# Shaping a minibinder against a VRR-NUC domain-containing protein

The site on this VRR-NUC domain-containing protein posed a problem of covering an uneven, largely hydrophobic surface. Aromatic and aliphatic side chains from strands, loops and a helix lay among backbone groups able to form hydrogen bonds, along with a few positive charges. A binder had to bury the nonpolar parts while accommodating the polar ones.

Target sequence: MREKVVEQKLVSEVKKRGGICPKWVSPSFGGVPDRLVFLPKGKFGMVEVKAPGGKPRLLQVTRHKMFDGLGFKVHVLDSIEKIGEVLDAIETT

Starting binder sequence: MKKVEEFLKEFRRVADEIIELAKEKGDEEMLYRMLRSFAKAVAAILLIQRREAGKGEFSKEEIKEIARQAIEYLRENIPNSEEFEKGFEKFLN

Modelled complex:
Amino acid sequence: MREKVVEQKLVSEVKKRGGICPKWVSPSFGGVPDRLVFLPKGKFGMVEVKAPGGKPRLLQVTRHKMFDGLGFKVHVLDSIEKIGEVLDAIETT
Amino acid sequence: MKKVEEFLKEFRRVADEIIELAKEKGDEEMLYRMLRSFAKAVAAILLIQRREAGKGEFSKEEIKEIARQAIEYLRENIPNSEEFEKGFEKFLN
Repeated sequence: MREKVVEQKLVSEVKKRGGICPKWVSPSFGGVPDRLVFLPKGKFGMVEVKAPGGKPRLLQVTRHKMFDGLGFKVHVLDSIEKIGEVLDAIETT
Repeated sequence: MKKVEEFLKEFRRVADEIIELAKEKGDEEMLYRMLRSFAKAVAAILLIQRREAGKGEFSKEEIKEIARQAIEYLRENIPNSEEFEKGFEKFLN
């Protein structure tokens, strides 16, 4: 429930900025971030949404490092209050 | 091949969302900027999968088939798609 609340607010805030926040479902490839964030002017980020206080699992941490090595930062989001910071960071890429 | 179809379904769904947003905004440049980011992100997913070959997620042949069909989708649906197709050519051999 709490993870879904954070996720729903993220989607809403992305839309307010003129973007889309599709869910990426990968049934055969674990540890991929569950949200892609597309903002105007080609700004892009990957977001792993967690319930408040939640941490990425080991597989997720490994995959986040692999994405980072390929130039794709993965943002871990565990609170509504941090959404603005995450979206600002994506917009300044 | 069921997981290949599931992956491609997700690929097409997200691409369709990008296309729809660009139509709503009347903004062709936004279409290409977002598609560029998306194509690179999907290619990164496939690269990570290929590095983990032998772990039972996607075989080399499955990755090749995903790339082939992603290229087909782009050719059929995106004007001047060659830029995005290049990102998938490395998976064809």

The 93-residue binder met the site mainly through two helices and a loop. Each trial made one mutation in the template, meaning the best design up to that point, and was compared with it. All structures and effects on binding here came from prediction and should be read as plausible estimates, since none was measured.

## Trial 1: K40R

Binder K40, in helix 2, rested against target F72. Changing it to arginine left predicted affinity about the same. R40 met the same ring, probably because both residues offer a long, flexible stem with a positive tip. The starting design remained the template.

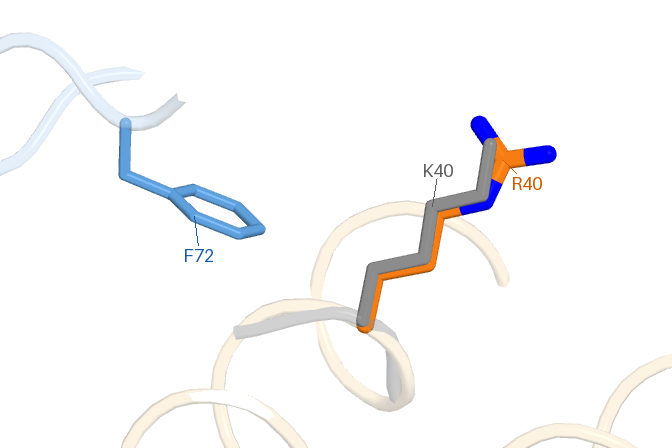
K40R beside target F72, with the old side chain in gray, the new one in orange and target residues in blue. Throughout, dashed lines are the polar contacts of just the one model drawn; the text goes by what most predictions agree on, which may be fewer bonds.

## Trial 2: E17D

E17, in binder helix 1, only grazed target I20 and P22. The design with the shorter aspartate ranked level with the template and was not kept. D17 made the same faint contacts, so little seemed to depend on the reach of this acid.

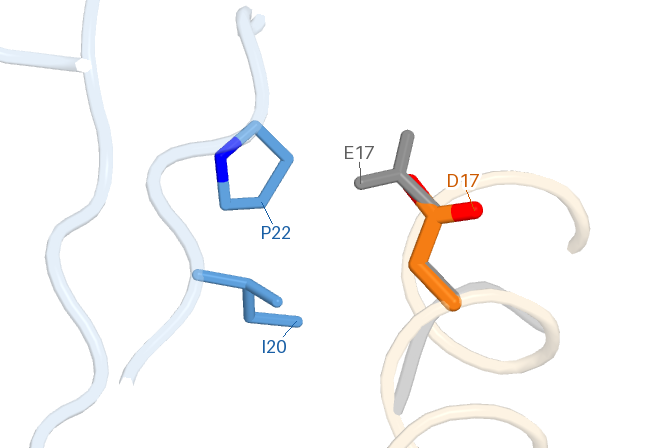
E17D with target I20 and P22.

## Trial 3: A44F

The small methyl group of binder A44, in helix 2, sat against target F67 and F72. With phenylalanine there, predicted affinity was lower, and alanine stayed.

F44 reached target M66, F67 and L70 but no longer met F72. Binder M30 and M34 picked up contacts with target P40 and G42. However, binder E10 lost its hydrogen bond to the target V25 backbone, and binder R33 and A41 lost contacts with target K41 and F44, respectively. Such scattered changes suggested that the ring, although chemically suited to its hydrophobic neighbors, shifted the whole binder.

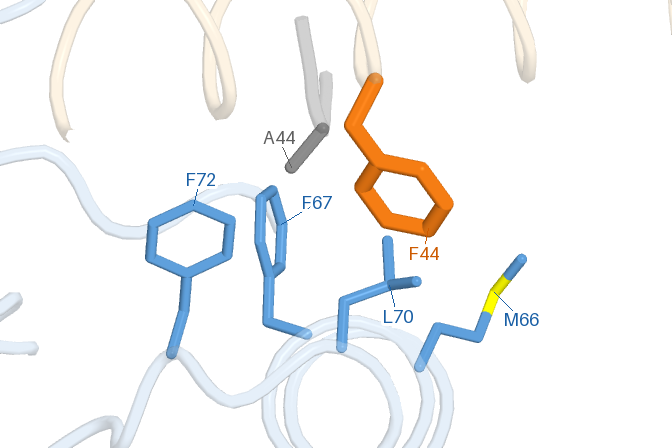
A44F among target M66, F67, L70 and F72.

## Trial 4: E57Y

In the binder loop, E57 lay against target S28 and hydrogen-bonded to the backbone of F29. Tyrosine made no appreciable difference to predicted affinity and was not adopted. Y57 packed against target P27 and S28 without the hydrogen bond, so the added ring contact may have offset the lost polar one.

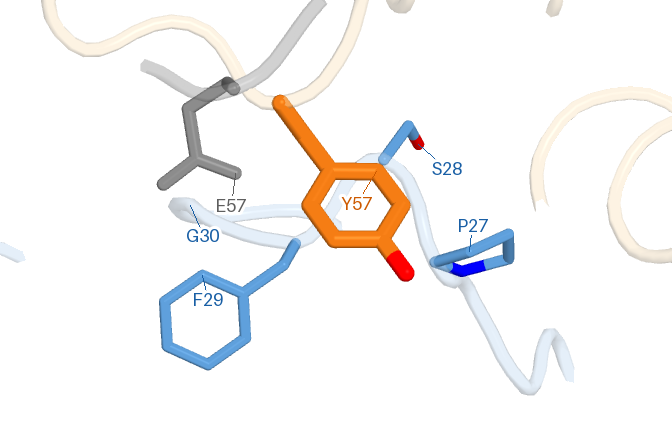
E57Y near target P27, S28, F29 and G30.

## Trial 5: A44T

Threonine, a modestly larger residue, replaced binder A44 next to target F67 and F72. This mutation was expected to reduce affinity and was dropped.

T44 touched target F67 and L70 instead, while binder I48 lost its contact with L70. Binder M30 and M34 again gained target P40 and G42. The resemblance to A44F suggested that even a small branched side chain altered how helix 2 was seated.

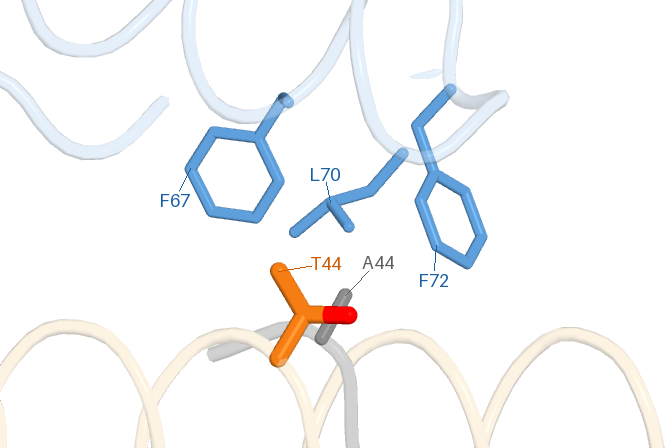
A44T with target F67, L70 and F72.

## Trial 6: S37E

Binder S37, in helix 2, contacted F44 on a target strand. Predicted affinity held steady when it became glutamate, and the template was unchanged. E37 still touched that ring, apparently fitting in its extra length and charge without gaining a new partner.

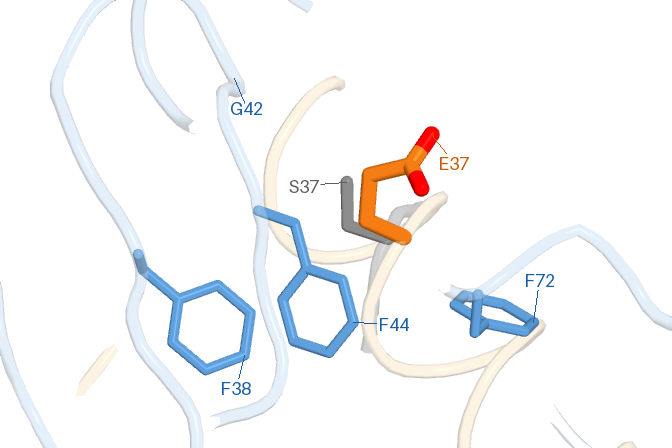
S37E near target F38, G42, F44 and F72.

## Trial 7: E52Q

E52, in binder helix 2, formed a salt bridge with target R63. Its neutral counterpart, glutamine, ranked about the same and was not carried forward. Q52 merely brushed target R63 and M66. The ion pair thus seemed to contribute little, as often happens when water competes for both charges.

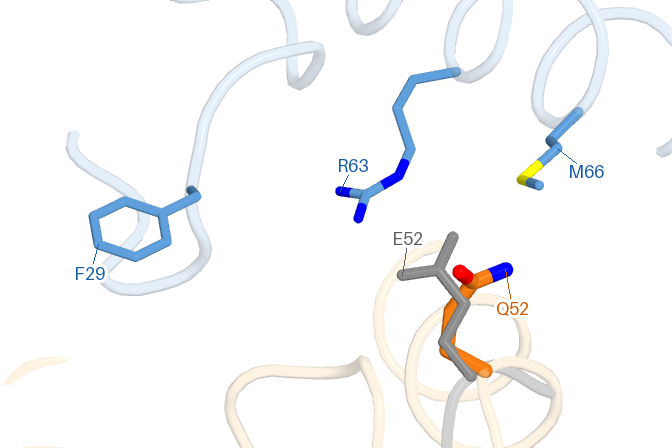
E52Q with target F29, R63 and M66.

## Trial 8: Q49E

Binder Q49, in helix 2, lay against target F29. Substituting glutamate neither raised nor lowered predicted affinity noticeably, so glutamine stayed. E49 touched target S28 and F29 and gained a hydrogen bond to the F29 backbone, while binder I48 lost contact with F29. That lost packing, or the cost of stripping water from a charge, may have canceled the new bond.

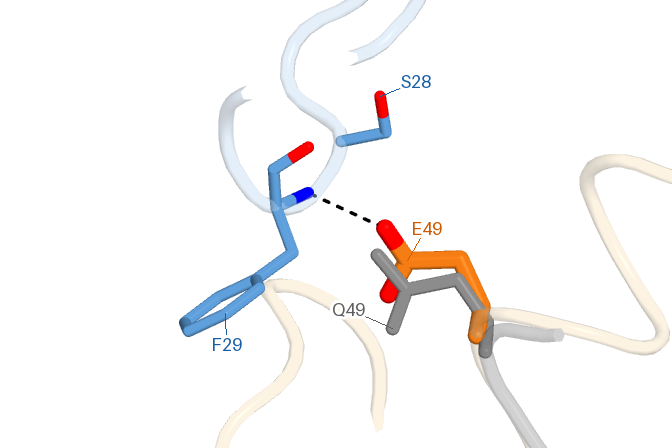
Q49E beside target S28 and F29.

## Trial 9: L47Y

L47, in binder helix 2, leaned on target L70. A tyrosine here gave much the same ranking and was set aside. Y47 kept the L70 contact, while binder L21 lost touch with target G19. Either an aliphatic chain or a ring appeared able to cover this leucine.

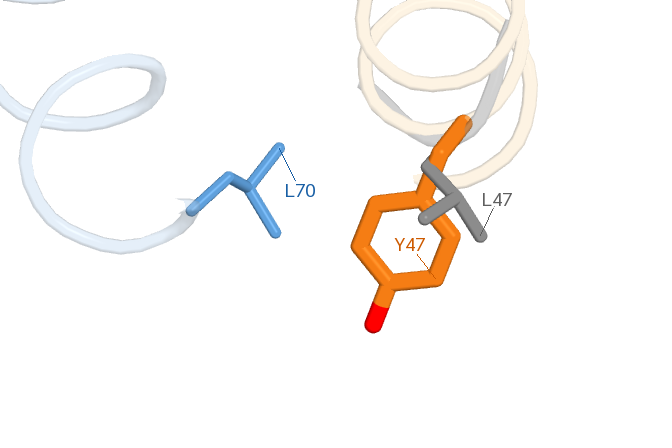
L47Y against target L70.

## Trial 10: R51Q

Binder R51, in helix 2, made only glancing contact with target L70. With glutamine, predicted affinity was essentially unchanged, and the template stood. Q51 had no consistent target partner, and binder M34 lost its contact with target L39. Position 51 was probably too peripheral to matter much.

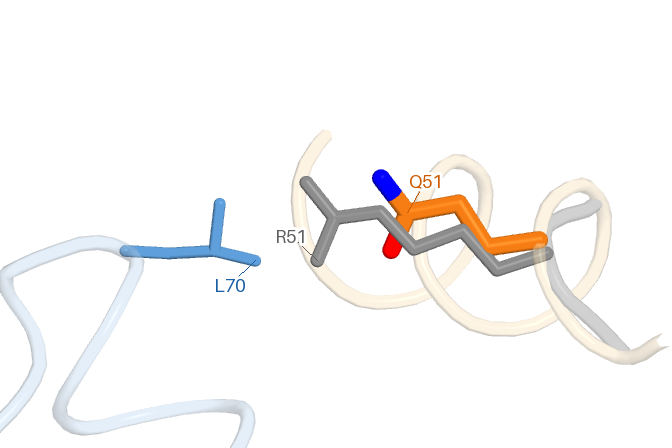
R51Q near target L70.

## Trial 11: R13W

R13, in binder helix 1, donated a hydrogen bond to the backbone of target K23. Predicted affinity decreased sharply on mutation to tryptophan, so arginine was retained.

W13 packed against target P22, and binder F11 and I18 gained contacts with target W24 and I20, respectively. The K23 bond vanished, however, and binder E10 lost both its packing against target W24 and V25 and its bond to the V25 backbone. The likely explanation was that the bulky ring disrupted a pair of hydrogen bonds that positioned helix 1 along this loop, and new nonpolar contacts could not compensate.

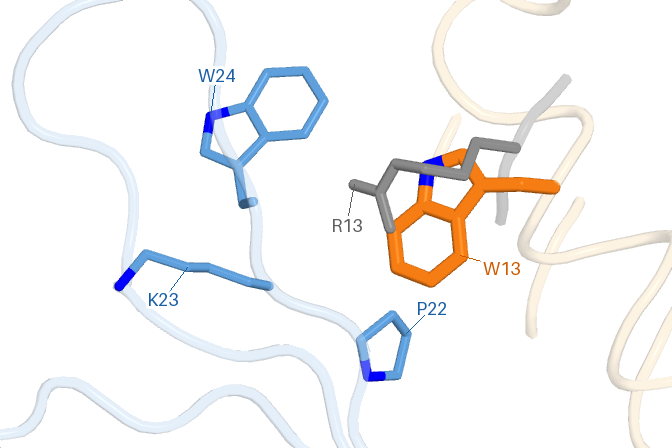
R13W with target P22, K23 and W24.

## Trial 12: F7W

Binder F7, in helix 1, packed against target W24. Enlarging it to tryptophan had no clear effect on predicted affinity, and the mutation was not kept. W7 met the same partner, suggesting that there was room for a larger ring but no benefit from it.

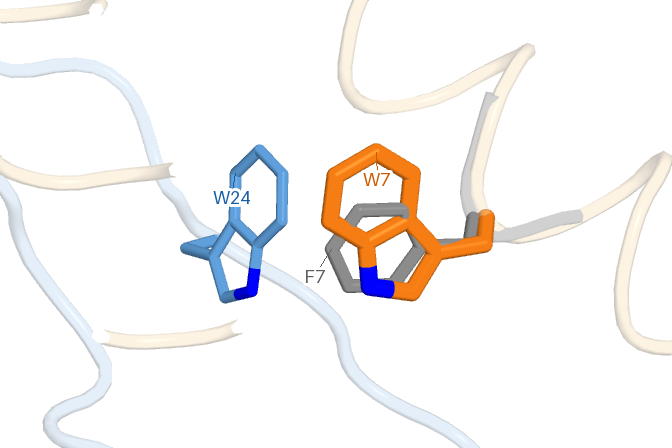
F7W against target W24.

## Trial 13: A44Q

Glutamine, long and flexible, took the place of binder A44 beside target F67 and F72. The design ranked lower, leaving the template as it was.

Q44 hydrogen-bonded to the target M66 backbone and touched F67 and L70. Binder M34 gained target G42, but binder R33 lost target K41 and binder I48 lost L70. Aromatic, branched and flexible polar replacements had now all given up F72 and lowered the ranking. Their shared feature was being larger than alanine, which pointed to space as the constraint.

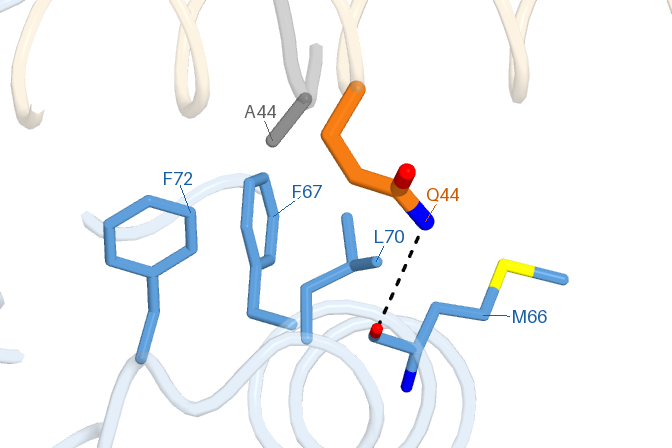
A44Q among target M66, F67, L70 and F72.

## Trial 14: F7M

Methionine replaced the ring of binder F7 that lay on target W24. Predicted affinity stayed about level, so phenylalanine remained. M7 kept the W24 contact and also reached target P27. Taken with F7W, this suggested that the position accepted varied hydrophobic side chains and did not require aromatic stacking.

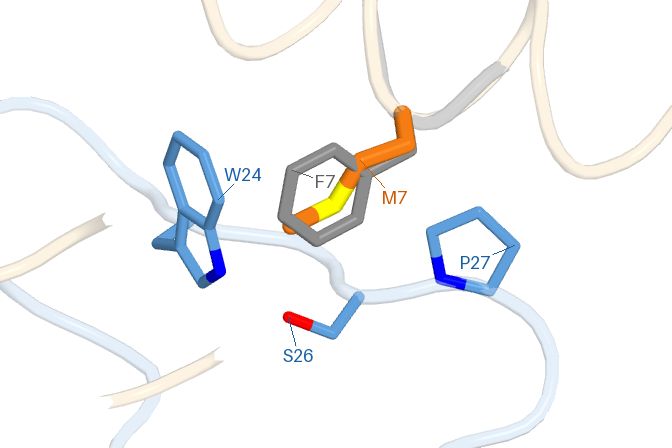
F7M near target W24, S26 and P27.

## Trial 15: I18Y

Binder I18, in helix 1, packed against F38 on a target strand. Tyrosine was expected to reduce affinity greatly and was rejected. The complex could no longer be placed with confidence, so no contacts could explain the result. One possibility was that the long ring and its hydroxyl did not fit a hydrophobic space suited to isoleucine.

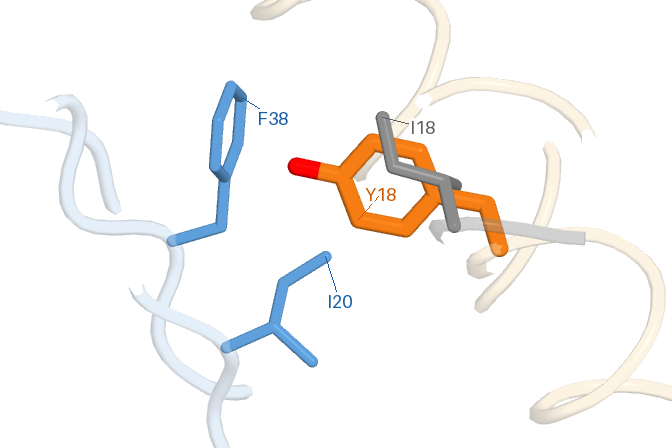
I18Y with target I20 and F38.

## Trial 16: R33Q

R33, in binder helix 2, lay against K41 and G42 in a target loop. With glutamine, predicted affinity increased, and this design became the template.

Q33 touched the same two residues, so the contacts alone did not account for the gain. A plausible reason was electrostatic: arginine had placed a positive charge beside the target's positive lysine, and glutamine removed that repulsion while still covering the loop.

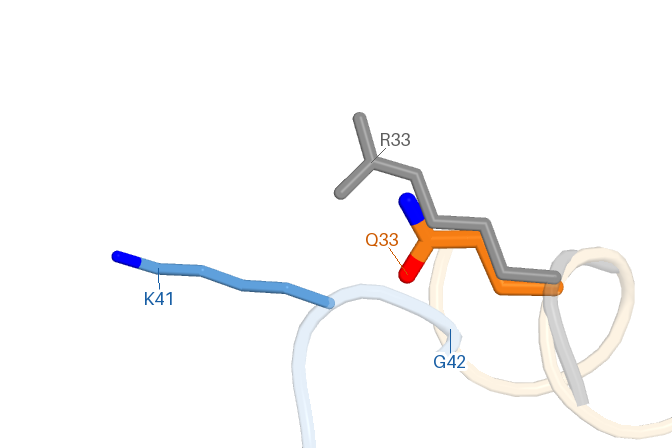
R33Q beside target K41 and G42.

## Trial 17: K40I

In the new template, binder K40 only skimmed target F72. Predicted affinity was lower with isoleucine, so the R33Q template was retained.

I40 packed against F72, and binder L47 gained contact with target L70. Binder A44, which touched L70 in this template, lost that contact, and binder F58 lost target S28. Since arginine had been tolerated earlier, the position may have preferred a flexible, charged side chain to a branched nonpolar one.

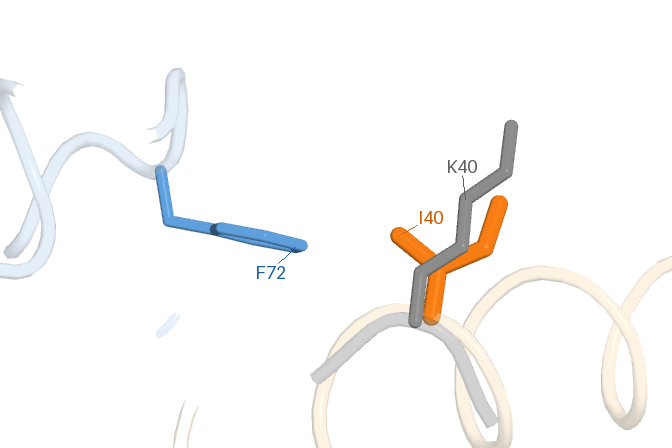
K40I against target F72.

## Trial 18: Q49M

Binder Q49, still resting on target F29, was changed to methionine. The design ranked higher and became the template, keeping R33Q as well.

M49 stayed on F29, and binder F58 now joined it there. Binder Q33, A44 and E57 lost contacts with target G42, L70 and S28, respectively. Methionine has roughly the reach of glutamine but is nonpolar, so it probably made a better cover for the ring than either the amide or the acid tried earlier.

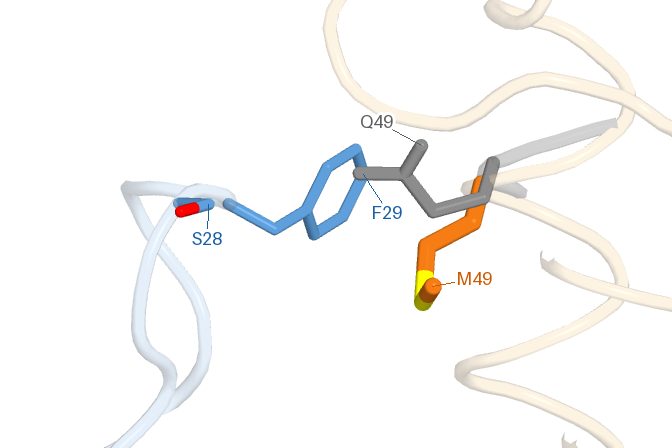
Q49M beside target S28 and F29.

## The resulting design

The best design carried R33Q and Q49M. It ranked far higher than the starting binder, and its interface was predicted with confidence.

Final binder sequence: MKKVEEFLKEFRRVADEIIELAKEKGDEEMLYQMLRSFAKAVAAILLIMRREAGKGEFSKEEIKEIARQAIEYLRENIPNSEEFEKGFEKFLN

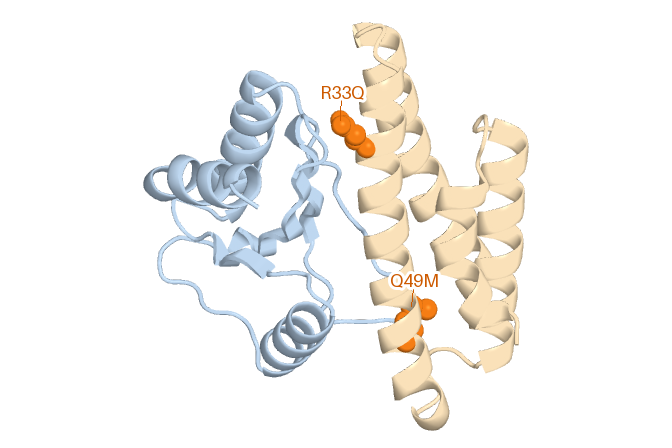
The whole final complex, with the target in pale blue, the binder in pale orange and the side chains that differ from the start as orange spheres.

## What this target wants from a binder

The predictions favored a closely fitted hydrophobic core. Binder F7, V14, I18, M34 and F38 covered the patch around target W24 and F38, while binder A41, A44, I45 and I48 covered the one around target F67 and F72. Several of these were never mutated, so their importance was inferred from contacts alone. Among the tested positions, the predictions favored tiny alanine at 44, isoleucine over tyrosine at 18, and nonpolar methionine at 49, which enclosed target F29 together with binder I48 and F58.

Around that core, the predictions favored keeping binder E10 and R13 hydrogen-bonded to the target backbone at V25 and K23, a neutral glutamine at binder position 33 beside target K41, and lysine or arginine at binder position 40. Binder positions 7, 17, 37, 47, 51, 52 and 57 tolerated the substitutions tried. The changes to avoid, by these predictions, were added bulk at 44, large rings at 13 or 18, isoleucine at 40, and probably a positive charge facing target K41.